How can a small protein grip a site that mixes β-strand backbone, greasy side chains and scattered charges? It has to satisfy backbone hydrogen bonds and cover hydrophobic surface without stranding polar groups away from water. The target here is a DUF4279 domain-containing protein from Streptomyces, possibly a single domain of it.

Target sequence: MIEIAQITSLLGIDPDRTVAVGQVPSGSVLRKPASRNTWQIIESGDDSADVDEMLRRICGRLGPVREEIRSLRNAGCEVMVSVIQYLAAADRTGPGFSMDSATLEFISFVGAELDVDQYVIE

The starting minibinder, 78 residues long: DPSKEIYFTLSERSRSSAAAAARALGKAKIPTFKTAAEVLAFIKILEELDGYTARVQSLIRRALVMQKQEERRRRRRR

The binder's first strand pairs with target strands on both sides, while its helices lie against the neighbouring surface. All structures here are computed, and each reported effect comes from a model's assessment of the interface, not from an experiment. Swapped residues always belong to the binder, and each mutant is built from and compared with the best design so far.

## Lys4 and Ile6

What happens with alanine in place of Lys4 and methionine in place of Ile6? Lys4 lies against target Ala49, Val51 and Met54, and Ile6 against target Met54, Leu55 and Ile58. Predicted affinity holds about level, and the starting design stays. The model cannot place this mutant reliably, so the tie is weak evidence that these swaps are tolerated.

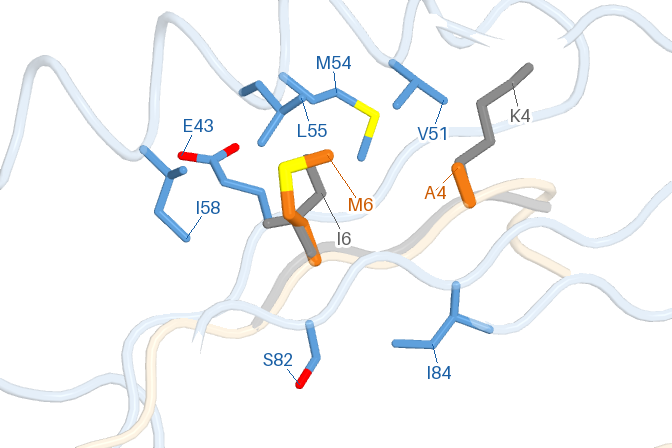
Alanine in place of Lys4 and methionine in place of Ile6 near target Val51, Met54, Leu55 and Ile58, with old side chains gray, new ones orange and target residues blue. The close-ups each come from a single predicted structure, whose polar contacts are dashed; the text counts only contacts that most of the models share.

## Pro2 and Ile6

What about aspartate in place of Pro2, which touches target Ser44, and arginine in place of the hydrophobically packed Ile6? The mutant underperforms in silico and is dropped. Its position on the target is uncertain. Burying a charge among methionine, leucine and isoleucine is a plausible cost, though Asp2 may contribute.

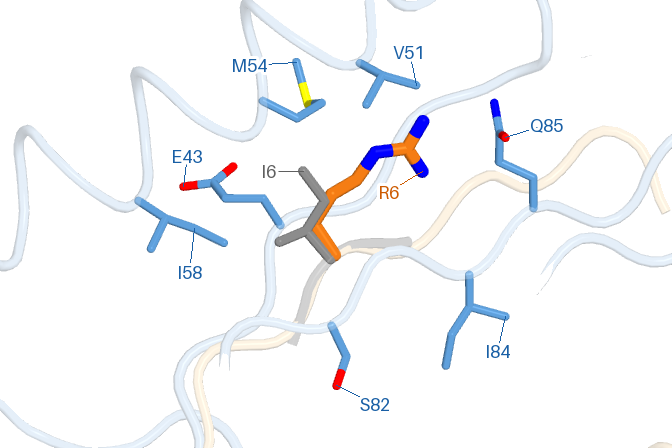
Arginine in place of Ile6, with target Glu43, Val51, Met54 and Ile58.

## Asp50 and Val65

How does the binder take arginine in place of Asp50 and glutamate in place of Val65? Asp50 hydrogen-bonds to target Ser35, and Val65 rests on target Tyr86 and Tyr119. The model sees no real change, and neither swap is kept. Arg50 grazes target Arg17 and Ser82, while Glu65 finds no lasting partner. The pose shifts, and new contacts, including a salt bridge from binder Arg23 to target Glu113, may offset the losses.

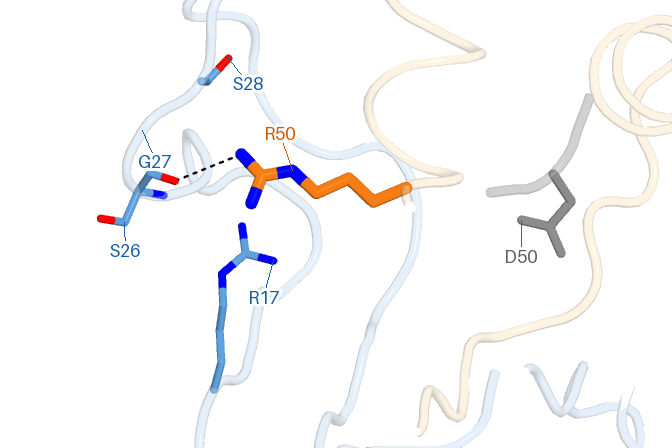
Arginine in place of Asp50 near target Arg17, Ser26, Gly27 and Ser28, with the old binder laid onto the new pose.

## Phe8, Leu10 and Ser11

What follows from tyrosine in place of both Phe8 and Leu10, with isoleucine in place of Ser11? Phe8 sits among target Trp39, Leu62, Ile69, Val79, Val81 and Phe106. Leu10 touches target Trp39 and Val79, and Ser11 meets target Arg36 and Thr38. Predicted affinity falls, so the swaps are discarded. No dependable pose emerges. Extra bulk and hydroxyl groups may suit this oily interior poorly, but no single swap can be blamed.

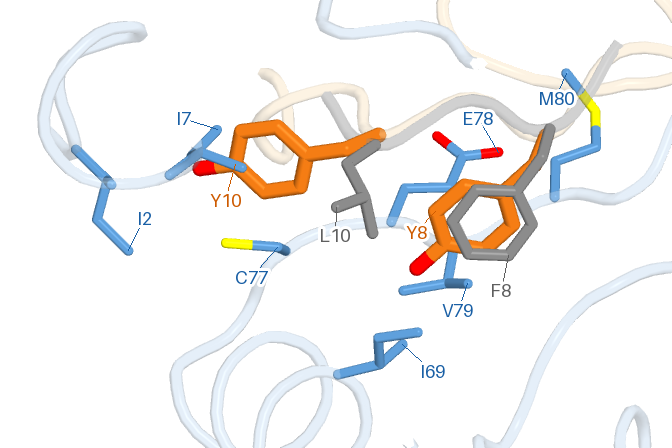
Tyrosine in place of Phe8 and Leu10, with target Ile2, Ile7, Ile69 and Val79.

## Ile6, Leu10 and Arg61

What do aspartate in place of Ile6, tyrosine in place of Leu10 and serine in place of Arg61 do together? Ile6 and Leu10 fill hydrophobic sites, while Arg61 leans on target Ile84 and Tyr119 and forms a salt bridge with target Asp117. By the model, this mutant is less likely to bind, and it is set aside. Its pose is again unresolved. Charge at position 6 is a suspect, as are a crowded position 10 and the missing salt bridge.

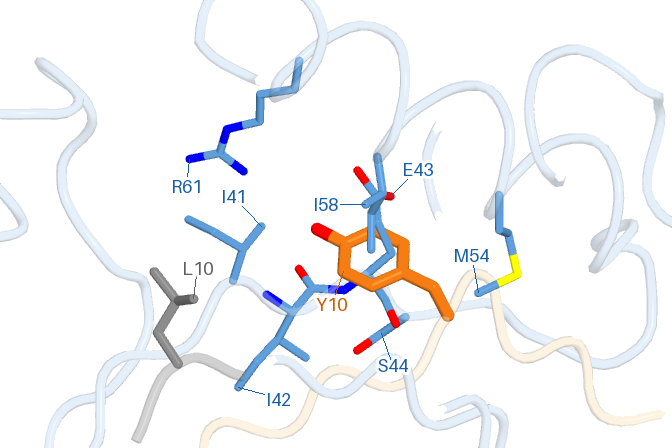
Tyrosine in place of Leu10, laid onto the earlier design's pose, with target Ile41, Ile42, Met54 and Ile58 drawn.

## Ser11

Does alanine in place of Ser11 matter? The serine touches target Arg36 and Thr38 and pairs through its backbone with target Glu78. The two designs perform about equally in silico, so serine stays. Alanine keeps the backbone pairing and the Arg36 contact, which suggests the hydroxyl adds little.

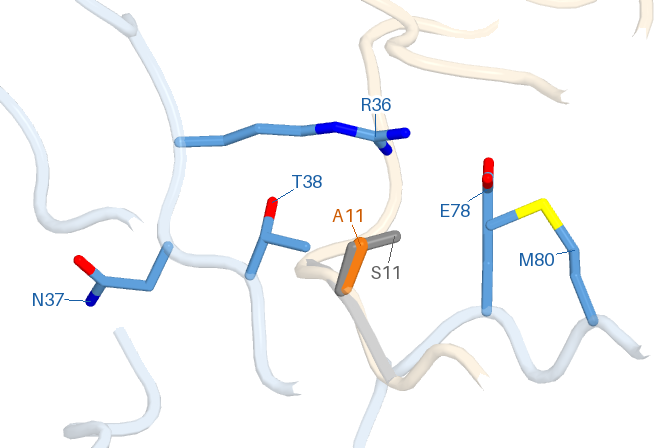
Alanine in place of Ser11 beside target Arg36, Asn37, Thr38 and Glu78.

## Ile60

What comes of valine in place of Ile60, a helix residue with no persistent target contact? Predicted affinity is essentially unchanged, and the swap is not adopted. Val60 and binder Leu64 now touch target Val29, apparently to little effect.

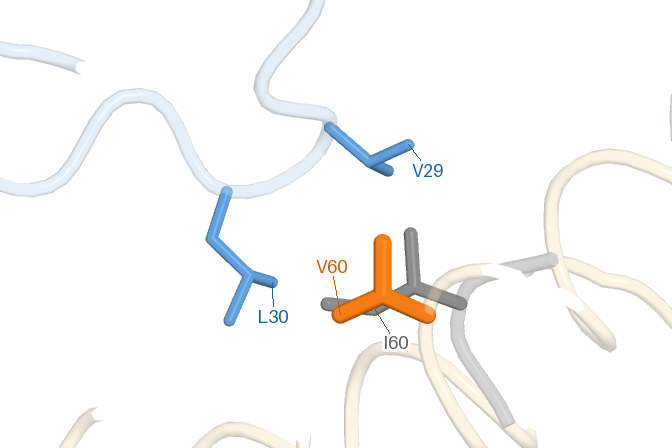
Valine in place of Ile60 near target Val29 and Leu30.

## Glu12 and Ala54

How does proline fare in place of both Glu12 and Ala54? Glu12 ends the strand, touching target Met1 and hydrogen-bonding to target Ile2, Arg36 and Asn37. Ala54 lies against target Met80 and Asp115. The modelled interface improves, making this the best design so far. Pro12 nestles against target Ile2, Asn37 and Cys77, Pro54 retains Met80, and binder Ser11 gains hydrogen bonds to target Arg36 and Asn37. Proline's rigid ring may steady the backbone, though the two contributions cannot be separated.

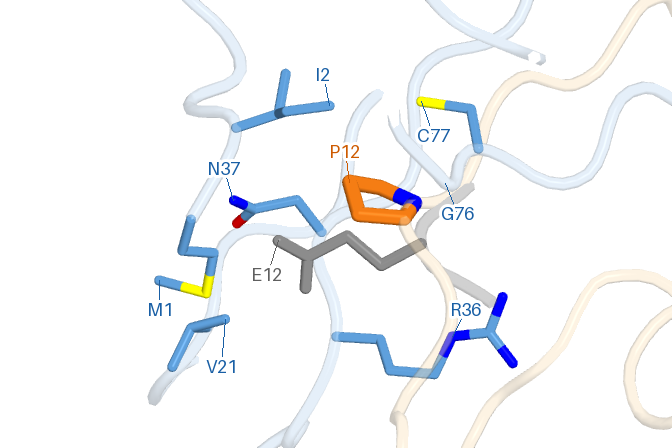
Proline in place of Glu12, with target Met1, Ile2, Arg36, Asn37 and Cys77.

## Ile60 alongside the prolines

What does valine in place of Ile60 do now that the isoleucine rests on target Val29? The modelled interface is neither better nor worse, and isoleucine remains. Val60 only brushes target Gly27, so the Val29 contact seems dispensable.

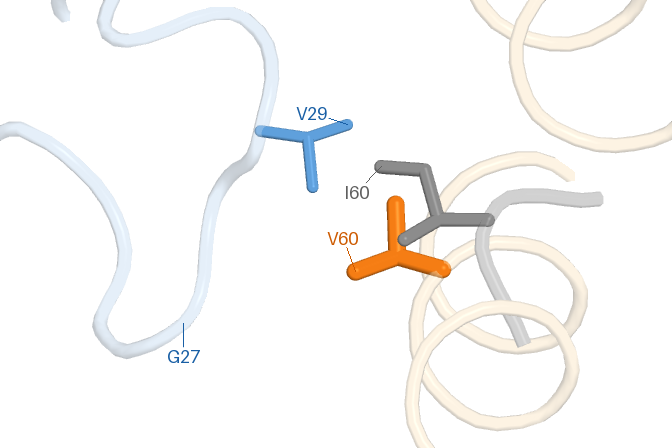
Valine in place of Ile60 near target Gly27 and Val29.

## Arg55 and Arg61

What is the effect of tyrosine in place of Arg55 and serine in place of Arg61? In the current design, Arg55 skims target Met80 and Asp115, and Arg61 lies on target Ile84. The pair is predicted to impair binding and is left behind. Neither new residue holds a target contact, and binder Asp50 loses a salt bridge to target Arg36. Removing positive charge near target Asp115 and Asp117 may also hurt.

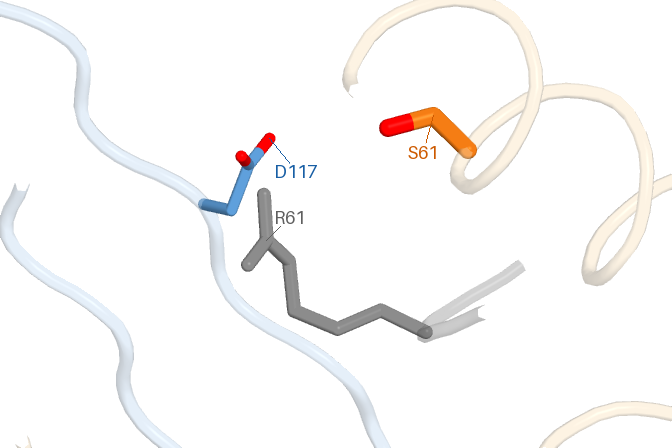
Serine in place of Arg61 near target Asp117, with the old binder laid onto the new pose.

## Lys27 and Arg76

What if there is isoleucine in place of Lys27 and glycine in place of Arg76? These residues form salt bridges with target Glu113 and Glu122, respectively. Predicted affinity scarcely moves, and the design stays as it is. Both bridges vanish, while binder Glu47 gains one with target Lys32. Such ion pairs may be worth little where water competes for them.

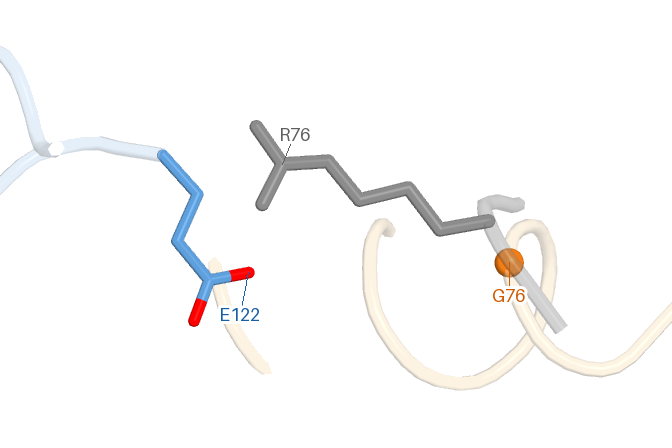
Glycine in place of Arg76 near target Glu122.

## Phe8 and Tyr52

How about tyrosine in place of Phe8 and tryptophan in place of Tyr52? Phe8 occupies the hydrophobic pocket, and Tyr52 lies on target Pro25 and Ser28. The modelled interface deteriorates, so neither swap is carried forward. Tyr8 stays in the pocket, trading target Trp39 for Ile58, while Trp52 extends to target Val19 and Gly27. A buried hydroxyl without a partner would fit both mutants containing Tyr8, but neither tests it alone.

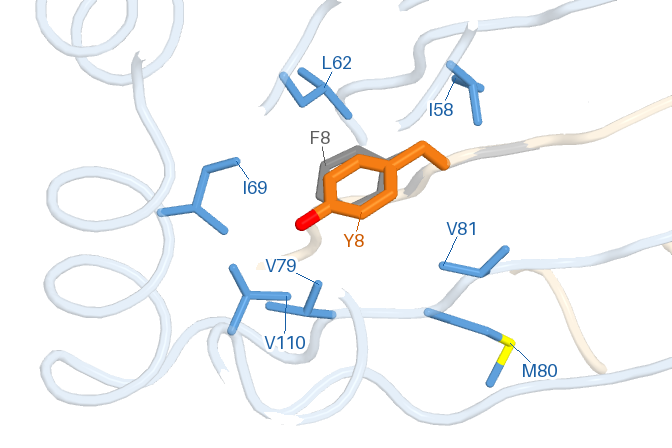
Tyrosine in place of Phe8 among target Ile58, Leu62, Ile69, Val79 and Val81.

## Arg62

What does tyrosine in place of Arg62 bring? The arginine, on the binder's third helix, lies against target Tyr119. Predicted affinity rises sharply, and this mutant becomes the best design so far. Tyr62 settles against target Tyr86 and Ile121. An aromatic ring probably covers this nonpolar patch better than a flexible, charged chain, and with no accompanying swap, the credit is its own.

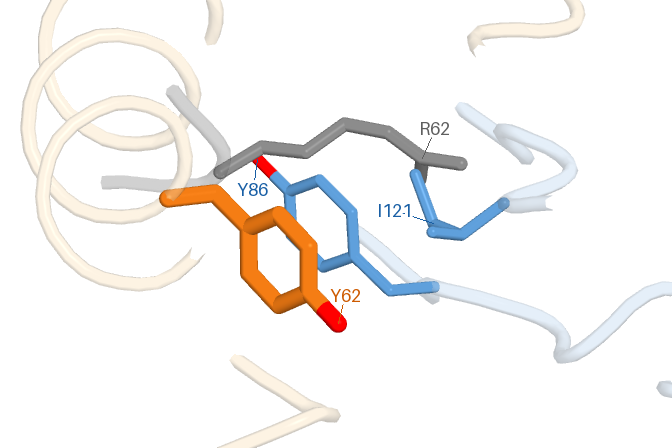
Tyrosine in place of Arg62 beside target Tyr86 and Ile121, with the old binder laid onto the new pose.

## Asp1, Ser11 and Ile43

What results from methionine in place of Asp1, alanine in place of Ser11 and valine in place of Ile43? Asp1 has no regular partner, Ser11 meets target Arg36 and Thr38, and Ile43 touches target Val29. By the model, the mutant is about as likely to bind as before, and it is not retained. Ala11 and Val43 preserve the old contacts and Met1 merely grazes target Asp46, which may explain the tie.

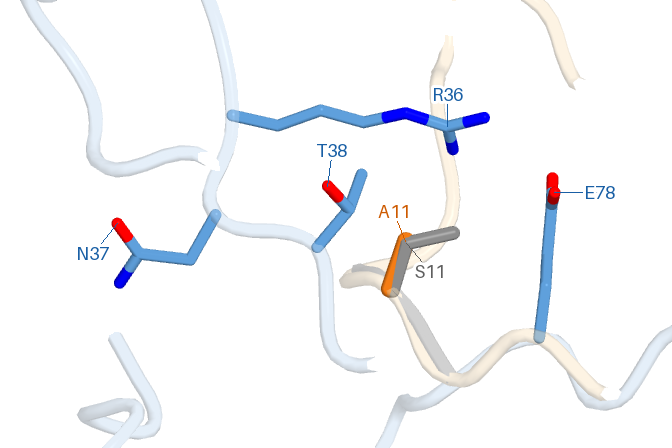
Alanine in place of Ser11, with target Arg36, Asn37, Thr38 and Glu78.

## Ser11, Ser17 and Ile60

And alanine in place of Ser11, proline in place of Ser17 and valine in place of Ile60? Ser11 still meets target Arg36 and Thr38, Ser17 has no stable target contact, and Ile60 now touches target Gly27. The mutant outperforms the best design so far in silico and replaces it. Contacts at these positions are unchanged and do not explain the gain. Elsewhere, binder Arg23 and Lys27 gain salt bridges to target Asp115 and Asp117, respectively. Pro17 might reposition the first helix, since the other swaps were neutral alone in earlier designs, but it is never isolated.

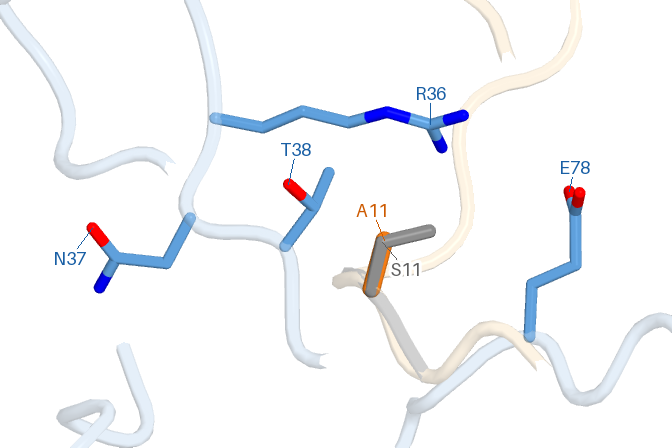
Alanine in place of Ser11 next to target Arg36, Asn37, Thr38 and Glu78.

## Pro54 and Gln57

What happens with asparagine in place of Pro54 and tryptophan in place of Gln57? Pro54 lightly touches target Gln40, Ser82 and Ile84, while Gln57 lies on target Arg17 and hydrogen-bonds to target Gln40. Predicted affinity falls steeply, and both swaps are rejected. Asn54 makes only glancing contact. Trp57 spreads over target Arg17, Val19 and Pro25 but lacks the hydrogen bond. That loss, the added bulk or a looser backbone without proline could be responsible.

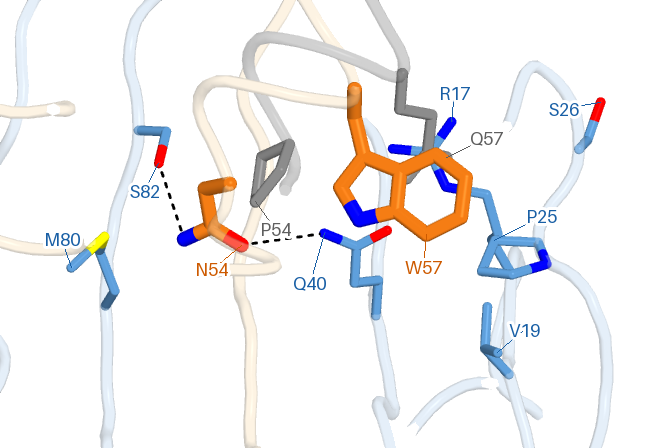
Tryptophan in place of Gln57 and asparagine in place of Pro54, with target Arg17, Val19, Pro25, Gln40 and Met80.

## The resulting design

The overall best carries Ala11, Pro12, Pro17, Pro54, Val60 and Tyr62. It far outperforms the starting design in silico, and its interface is predicted with confidence.

Its sequence: DPSKEIYFTLAPRSRSPAAAAARALGKAKIPTFKTAAEVLAFIKILEELDGYTPRVQSLVRYALVMQKQEERRRRRRR

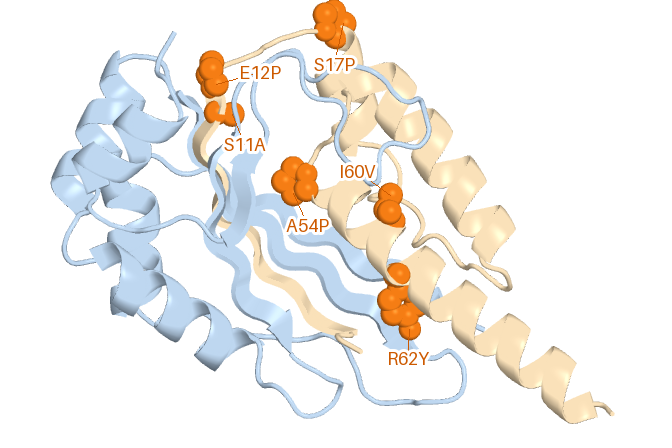
The final complex, with the target pale blue, the binder pale orange and side chains that differ from the start as orange spheres.

## What this target wants

The predictions favor a binder strand that pairs with the target's Trp39 to Gly45 stretch on one side and its Gly76 to Tyr86 stretch on the other. Binder Ile6, Phe8 and Leu10 supply its hydrophobic anchors, with Phe8 reaching among target Trp39, Leu62, Ile69, Val79, Val81 and Phe106. Charge at position 6 and tyrosine at 8 or 10 appear best avoided, although each was tested only alongside other swaps.

The clearest computed preference is for tyrosine at binder position 62, against target Tyr86 and Ile121. The model also favors prolines at 12 and 54 as a pair, and keeping Pro54 together with Gln57, which hydrogen-bonds to target Gln40. Binder Arg23, Lys27 and Arg55 complement the target's acidic Glu113, Asp115 and Asp117; individual salt bridges can be expendable, but replacing Arg55 and Arg61 together is disfavored. Position 11 accepts serine or alanine, and position 60 isoleucine or valine, with little predicted difference.